A tryptophan on a strand of the target, an SRPBCC domain-containing protein from Pontibacter, marks one side of a site where aromatic and aliphatic side chains lie beside acidic loops. A 63-residue minibinder is modelled against this site. Every structure and binding outcome described here comes from computation, and none has been measured.

Target sequence: MQQKLIVTDQIKITAPAEKVWEVLTNPFYMRQWEEMPENFGDAHLQPGSIIEWEGFSRLTVTDFEPGKKLVLDVYLPTVELAPAAYDVSYLFELDEKDGSTQLNLTIGDFAPLPNAQGYYDMSVTFAANVTQKIKSLAEAIV

Starting binder sequence: MKKLTEEEIHKKFIEIAEKSKSSLFLLAAAYDLLIKAARKGKDPKDFFKSPSMKKIFESVYED

Predicted structure:
């Protein structure tokens, strides 16, 4: 039995889900909460969009429900495992009530990866910082 | 270049994640590469050759 290593974080955002979704999918906003490769363009994320640091990581949009759910699947060529040996993703889920949105962020499962605890610990910090930044950006959209 | 223990590498990467905007999985890849180098007793100098990693590795080894 292998323990899972999954980061979860949630935050209430005083903005409609449409504005939160814009922050999650528009590169103008995305560059403000995560470092993006120089060659990443300005087009909104779509199903199958790829964000790649060549040789080091590739994120692929594998689930895309506007205003509700975004999944980015993670490929890590630097780990010496076949891609089928792990299933790591970002999962963003939005639930709007009365003009406010709850954002849930789930990252993992890290357990099959070498150095899994390090990945987990960095992701705890990442999730905390990023959810606060996403909140600030979404609430600032007029 | 200083030799860092695995514990020092782990601590340094947590500090970077706390204090700067990052690409999580680029940072994680750099972490994994440095841990592997430490386990094999290898000099991580070659990692500075990659433009994508340069800023991260400079942050790890900067005073």
């Amino acid at each position: 039995m292998q323990q899972k290593l999954i980061v979860t974080d949630q935050i209430k955002i005083t903005a409609p889900a449409e504005k939160v979704w814009e922050v999650l999918t528009n590169p103008f906003y995305m560059r403000q909460w995560e470092e993006m490769p120089e060659n990443f363009g300005d087009a909104h994320l779509q199903p199958g969009s790829i964000i790649e640091w060549e040789g080091f990581s590739r994120l692929t949009v594998t689930d895309f429900e506007p205003g509700k759910k975004l999944v980015l699947d993670v490929y890590l060529p630097t780990v010496e495992l076949a891609p089928a040996a792990y299933d790591v993703s970002y999962l963003f889920e939005l639930d709007e009530k009365d003009g406010s949105t709850q954002l849930n962020l789930t990252i993992g499962d890290f357990a099959p990866l070498p150095n899994a605890q390090g990945y987990y610990d960095m992701s705890v910090t990442f999730a905390a910082n990023v959810t606060q930044k996403i909140k600030s950006l979404a609430e600032a959209i007029v | 270049m200083k030799k860092l223990t695995e514990e020092e590498i782990h601590k340094k990467f947590i500090e970077i994640a706390e204090k700067s905007k990052s690409s999580l999985f680029l940072l994680a890849a750099a972490y994994d590469l440095l841990i592997k180098a430490a386990r094999k007793g290898k000099d991580p100098k070659d990692f500075f050759k990659s433009p994508s990693m340069k800023k991260i590795f400079e942050s790890v080894y900067e005073d």

The binder's first helix lies against target D121, M122 and T125. A loop then passes target E35 and the tryptophan, W53, and leads into helix 2, which crosses the hydrophobic part of the site. Each variant is made from the working design, the best so far, and compared with it.

What happens when I14V and E18K are made together in helix 1?

Prediction: Expected affinity stays about the same, and neither change is kept. The shorter V14 still touches target D121 but leaves M122, which binder A17 now reaches. K18 rests against target T125 as the glutamate does, and adds a backbone hydrogen bond to N129.

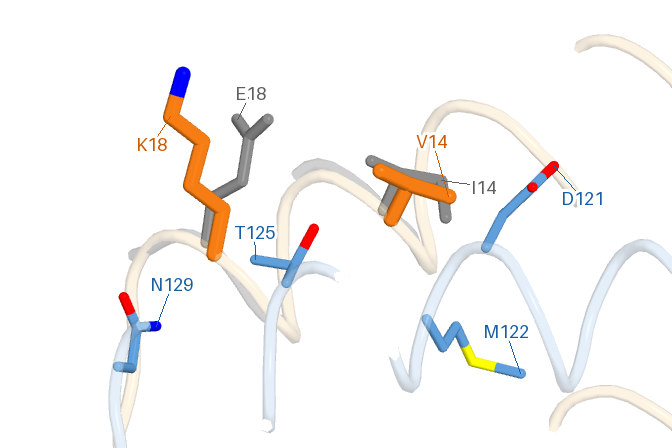
I14V and E18K near target D121, M122, T125 and N129, with old side chains gray, new ones orange and target residues blue. Dashes in these pictures mark polar contacts in a single prediction; the text follows the consensus of the predictions, so the two can differ.

How does F25I, early in helix 2, fare?

Prediction: It comes out far behind in the prediction. Binder F25 fills a hydrophobic pocket of target V74, L76, V88, Y90, I107 and F110. Isoleucine retains only V74 and Y90 from that set and shifts toward W53, S57, R58 and L59. Hydrophobicity alone seems insufficient without the ring's reach and shape.

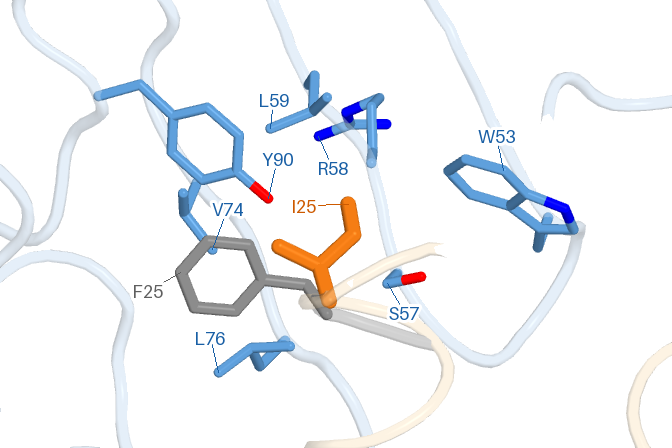
F25I among target W53, S57, L59, V74, L76 and Y90.

What does I14V do by itself?

Prediction: Modelled binding is essentially unchanged, so the starting design stays. Again valine gives up target M122 while binder A17 gains it, which may compensate for the missing methyl group.

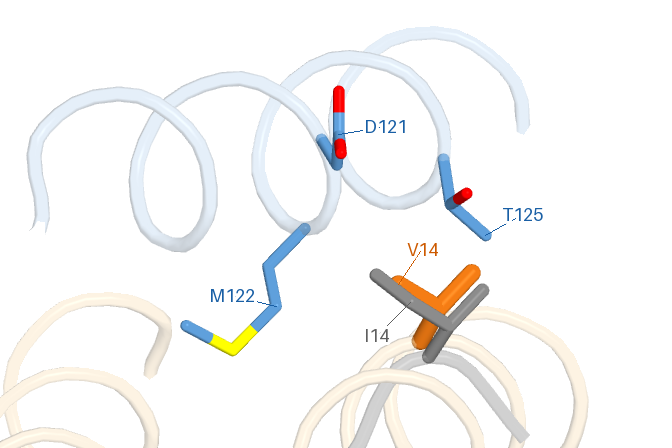
I14V beside target D121, M122 and T125.

What follows from pairing F13S in helix 1 with S50T in a later loop?

Prediction: This variant is expected to be a weaker binder. S13 still meets target M122, though serine offers much less nonpolar surface. T50 leaves target F56 and only grazes E54, while binder K21 loses its hold on target R31, W33 and E34. Either change could be responsible.

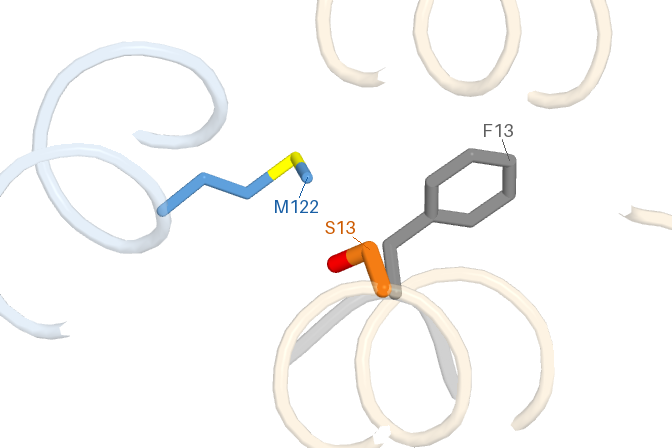
F13S next to target M122.

How does helix 2 respond to L26R with A29I?

Prediction: Computed affinity decreases sharply. In the working design, L26 lies against target W53 and F56, and A29 against F56. The variant cannot be placed reliably, so its contacts are unknown. Added charge or bulk against these rings is a plausible cause.

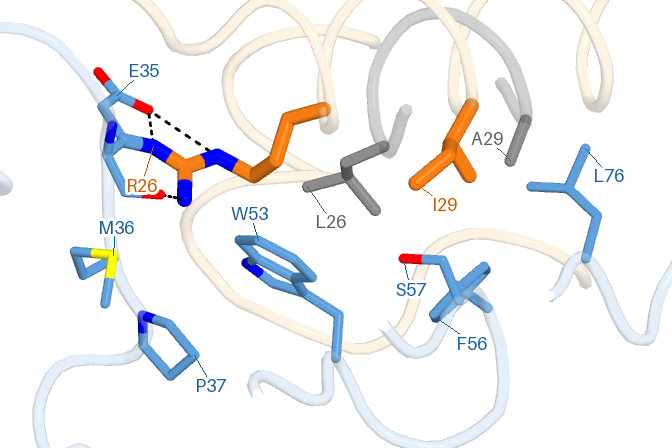
L26R and A29I with target E35, W53, F56, S57 and L76.

What is the effect of A17V in helix 1?

Prediction: The change is predicted to boost binding, and it enters the working design. Valine keeps alanine's contact with target T125 and its backbone hydrogen bond to N129, while also reaching M122 and F126. The branched side chain probably fills spare room along this target helix.

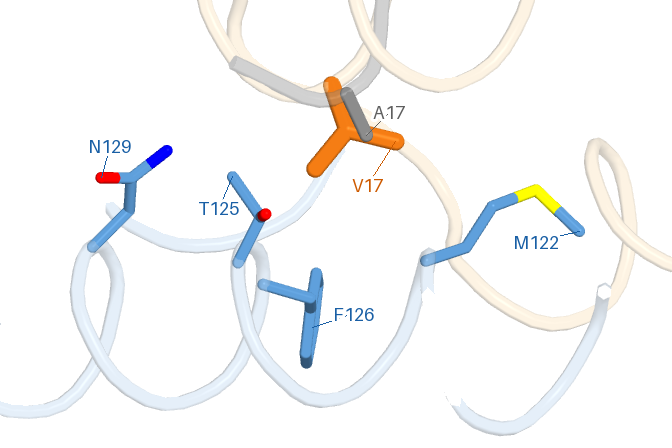
A17V alongside target M122, T125, F126 and N129.

What if F25E puts an acid in helix 2?

Prediction: A much weaker binder is expected. Glutamate hydrogen-bonds to target S57 and Y90 but abandons most of the ring's hydrophobic partners, and it sits near the like charge of target E34. The new bonds apparently cannot repay those costs.

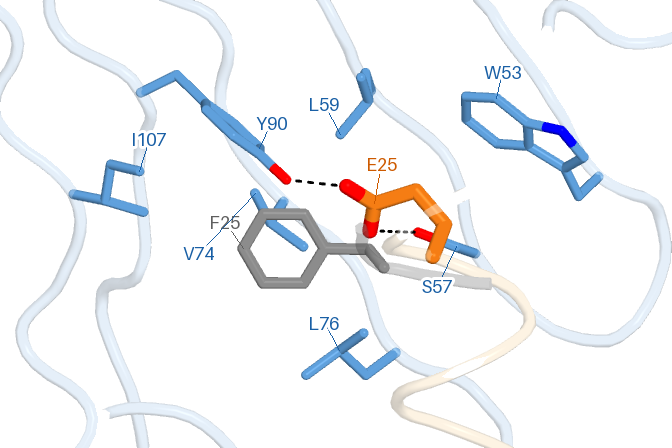
F25E among target W53, S57, V74, L76, Y90 and I107.

Where does F13R, in helix 1, leave the design?

Prediction: It falls far behind in the prediction. Arginine touches target M122 as phenylalanine does, but binder H10 and I14 both lose target D121, including the histidine's hydrogen bond. This suggests that residue 13 influences how the whole helix sits.

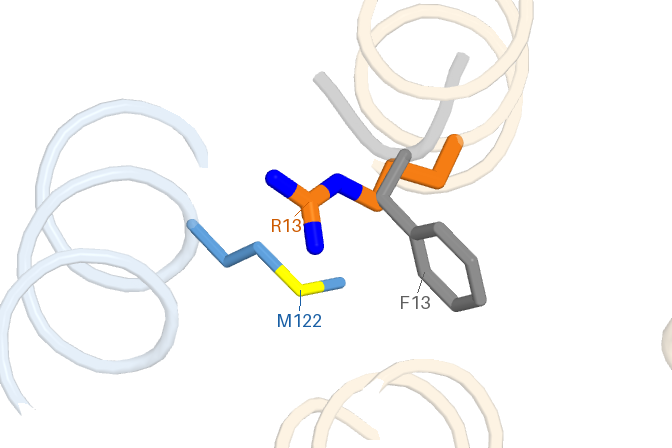
F13R next to target M122.

What comes of K19E in helix 1 together with D32E in helix 2?

Prediction: Computed affinity holds about level, and the pair is not adopted. Residue 19 has no lasting target contact in either form. E32 retains aspartate's hydrogen bond to target N115, adds one to Y119 and reaches T78 and P114, while binder K36 forms a salt bridge with target E80. The loss of binder L24's backbone hydrogen bond to target E34 may offset these gains.

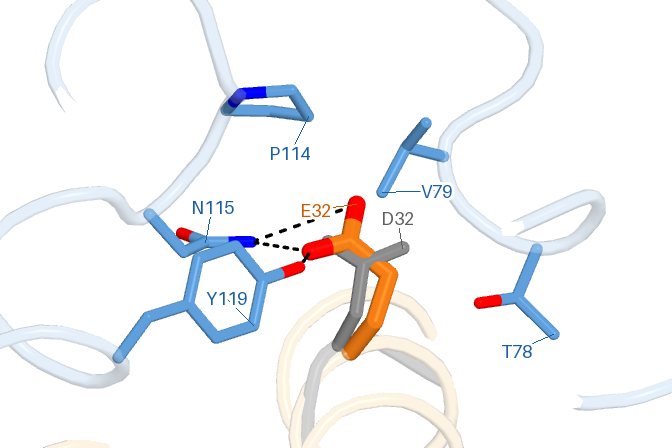
D32E with target T78, V79, P114, N115 and Y119.

How does L26A in helix 2 compare?

Prediction: It is predicted to diminish binding greatly. Leucine spans target W53 and F56, whereas alanine reaches only W53, and binder L24 loses its backbone hydrogen bond to target E34. A new salt bridge from binder K55 to target E35 appears to be a poor substitute for covering both rings.

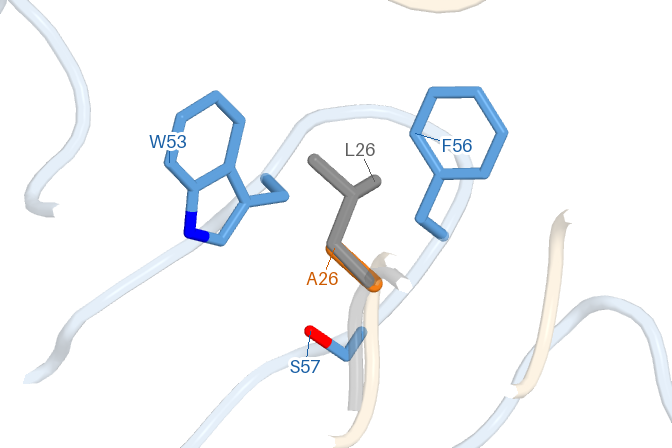
L26A beside target W53, F56 and S57.

What happens with K21P and S22D, in the loop before helix 2?

Prediction: Modelled affinity decreases. Binder K21 runs along target R31 through E35 and hydrogen-bonds to the R31 backbone, while proline manages only contact with W33 and a backbone bond to E35. D22 loses serine's backbone bond to target E35 and brings a negative charge close to it. Lost packing and repulsion may both contribute.

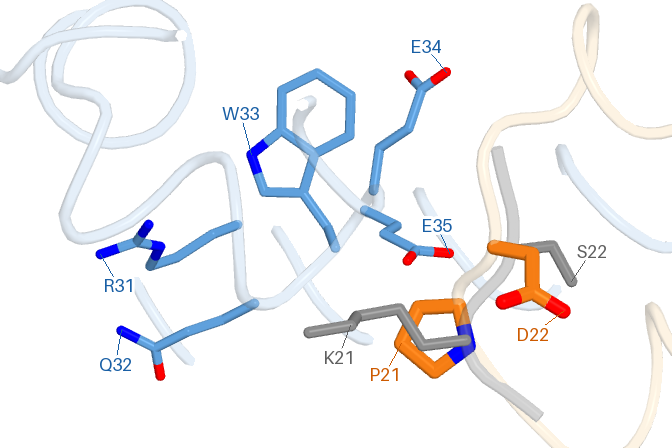
K21P and S22D along target R31, Q32, W33, E34 and E35.

What if helix 2 carries both L26A and Y31A?

Prediction: The variant is expected to be a far weaker binder. A26 again loses target F56, though it gains a backbone hydrogen bond to S57. Binder Y31 lies against target N115, G118 and M122, whereas alanine merely brushes M122. Since L26A alone already has a large effect, the cost of Y31A is unclear.

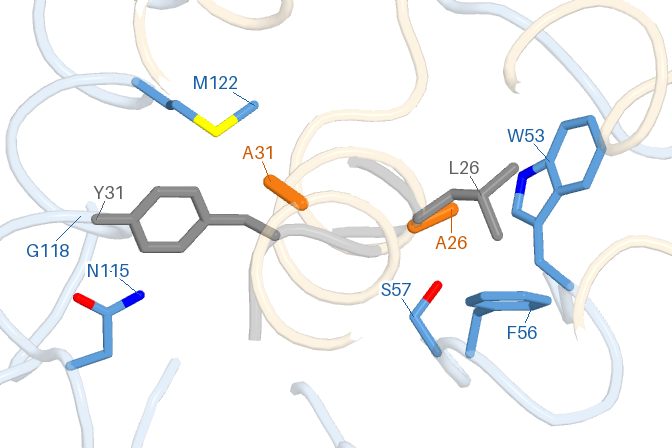
L26A and Y31A with target W53, F56, S57, N115, G118 and M122.

What does E18S do in helix 1?

Prediction: It finishes about even in the prediction and is not retained. Serine only skims target T125 and N129, where glutamate rests on T125, and binder V17 slips off target M122. Neither lost contact seems essential.

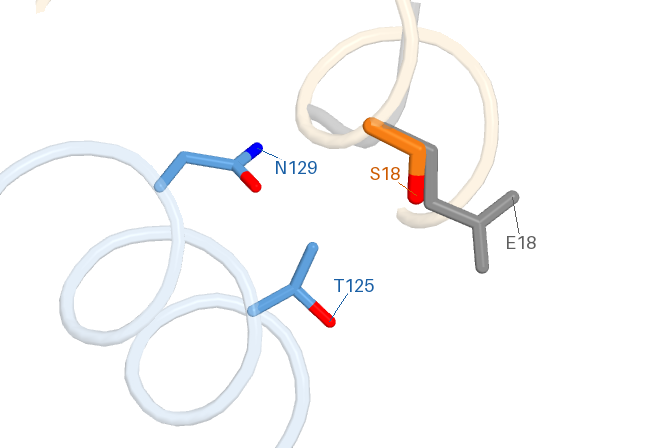
E18S near target T125 and N129.

How do F25R and D32E fare together in helix 2?

Prediction: The pair is predicted to diminish binding. R25 hydrogen-bonds to target Y90 but trades L76, V88, I107 and F110 for W53, S57 and L59. E32 again bonds to target N115 and Y119. The partly vacated pocket is the likelier cause, given the other changes at position 25, though F25R is not tested alone.

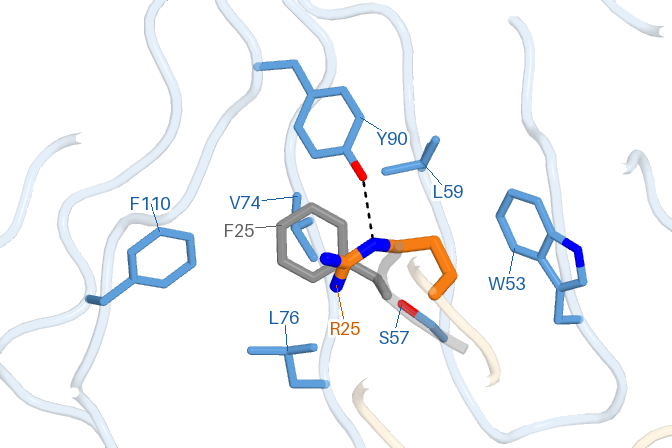
F25R among target W53, S57, L59, V74, Y90 and F110.

What results from K21N in the loop plus I35V in helix 2?

Prediction: Expected affinity hardly moves, and the working design stands. N21 gives up lysine's packing but keeps the hydrogen bond to the target R31 backbone, and takes over the backbone bond to target E35 from binder S22. V35 touches target N115 just as isoleucine does. The loop's hydrogen bonds may matter more than lysine's length.

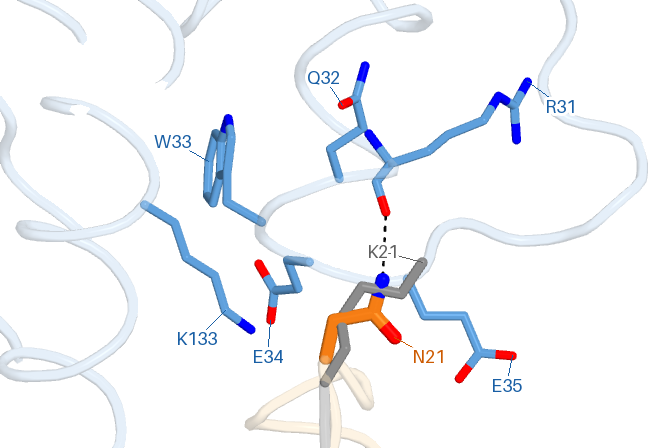
K21N with target R31, Q32, W33, E34, E35 and K133.

What about L26I in helix 2?

Prediction: This variant comes out behind in the prediction. Isoleucine meets target W53 and F56 as leucine does, and binder A29 gains target T78, so the contacts do not explain the result. Branching nearer the backbone may suit the helix or the rings less well.

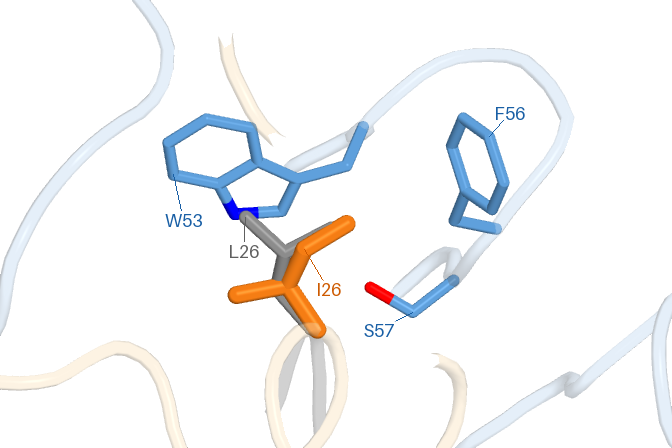
L26I beside target W53, F56 and S57.

How does S22Q in the loop combine with D32E in helix 2?

Prediction: Computed affinity increases, and both changes join A17V in the working design. Q22 preserves serine's backbone bond to target E35. The longer E32 keeps its bond to target N115, adds one to Y119 and lies against T78, V79 and P114, while binder K36 pairs with target E80. Unlike in the K19E and D32E variant, binder L24 keeps its bond to target E34. That may explain the difference, but neither change can be credited alone.

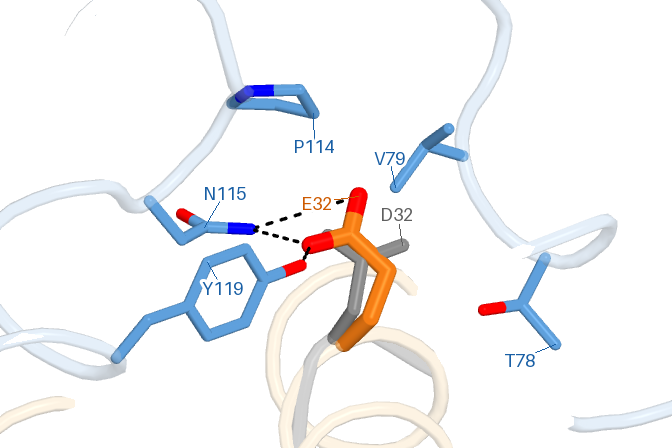
D32E amid target T78, V79, P114, N115 and Y119.

What is the effect of S23R, just before helix 2?

Prediction: Modelled affinity decreases steeply. Binder S23 nestles against target E35 and W53 and hydrogen-bonds to the tryptophan. With arginine, no dependable arrangement of the complex emerges, perhaps because the space is too tight for a long side chain.

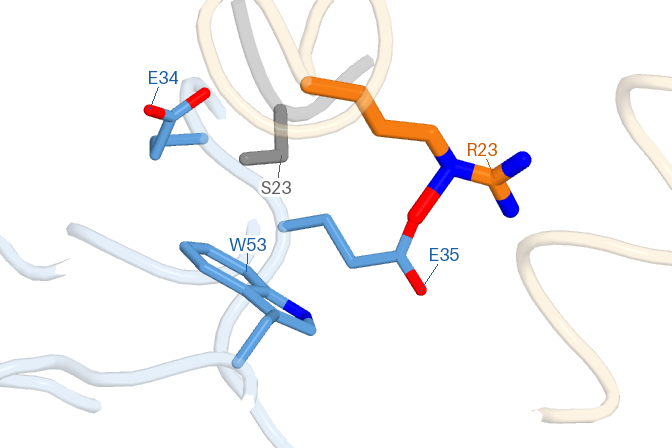
S23R near target E34, E35 and W53.

How does F25E fare now that Q22 and E32 are present?

Prediction: It is again expected to be a much weaker binder. Its position on the target is uncertain, so no new contacts can be assigned. Replacing the ring that meets target Y90, I107 and F110 with a charge presumably remains costly.

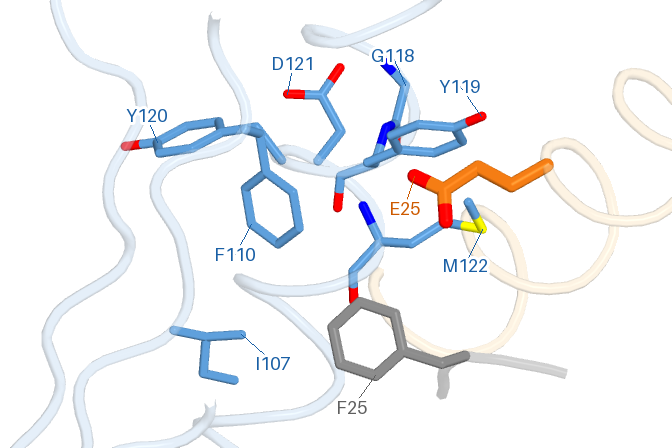
F25E, laid onto the working design's pose, with target I107, F110, Y119 and M122.

The best design overall carries A17V, S22Q and D32E. It comes out ahead of the start in the prediction, and its interface is modelled with confidence.

Final binder sequence: MKKLTEEEIHKKFIEIVEKSKQSLFLLAAAYELLIKAARKGKDPKDFFKSPSMKKIFESVYED

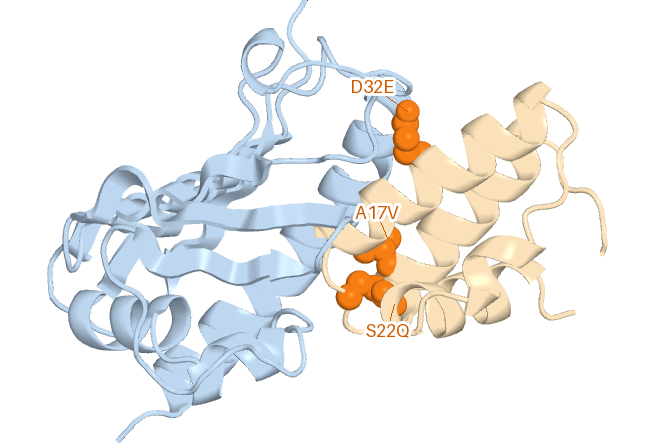
The final complex, with the target pale blue, the binder pale orange and the side chains changed by A17V, S22Q and D32E as orange spheres.

The predictions favor a binder anchored by hydrophobic side chains at the start of helix 2. They prefer phenylalanine at 25 for the pocket around target Y90, I107 and F110, and leucine at 26 across target W53 and F56. Binder L24 also sits among hydrophobic residues, though it is never varied. In helix 1, they favor phenylalanine at 13 against target M122 and valine at 17 against T125 and F126.

Around that core, they favor a small hydrogen-bonding serine at binder position 23, a loop that keeps its bonds to the backbone of target R31 and E35, and binder Q22 together with E32, which reaches target N115 and Y119. Binder positions 14, 18, 19 and 35 tolerate the changes tried. The things to avoid are charge or a smaller side chain at 25, shortening or rebranching at 26, arginine at 13 or 23, and possibly an acid beside target E34 and E35.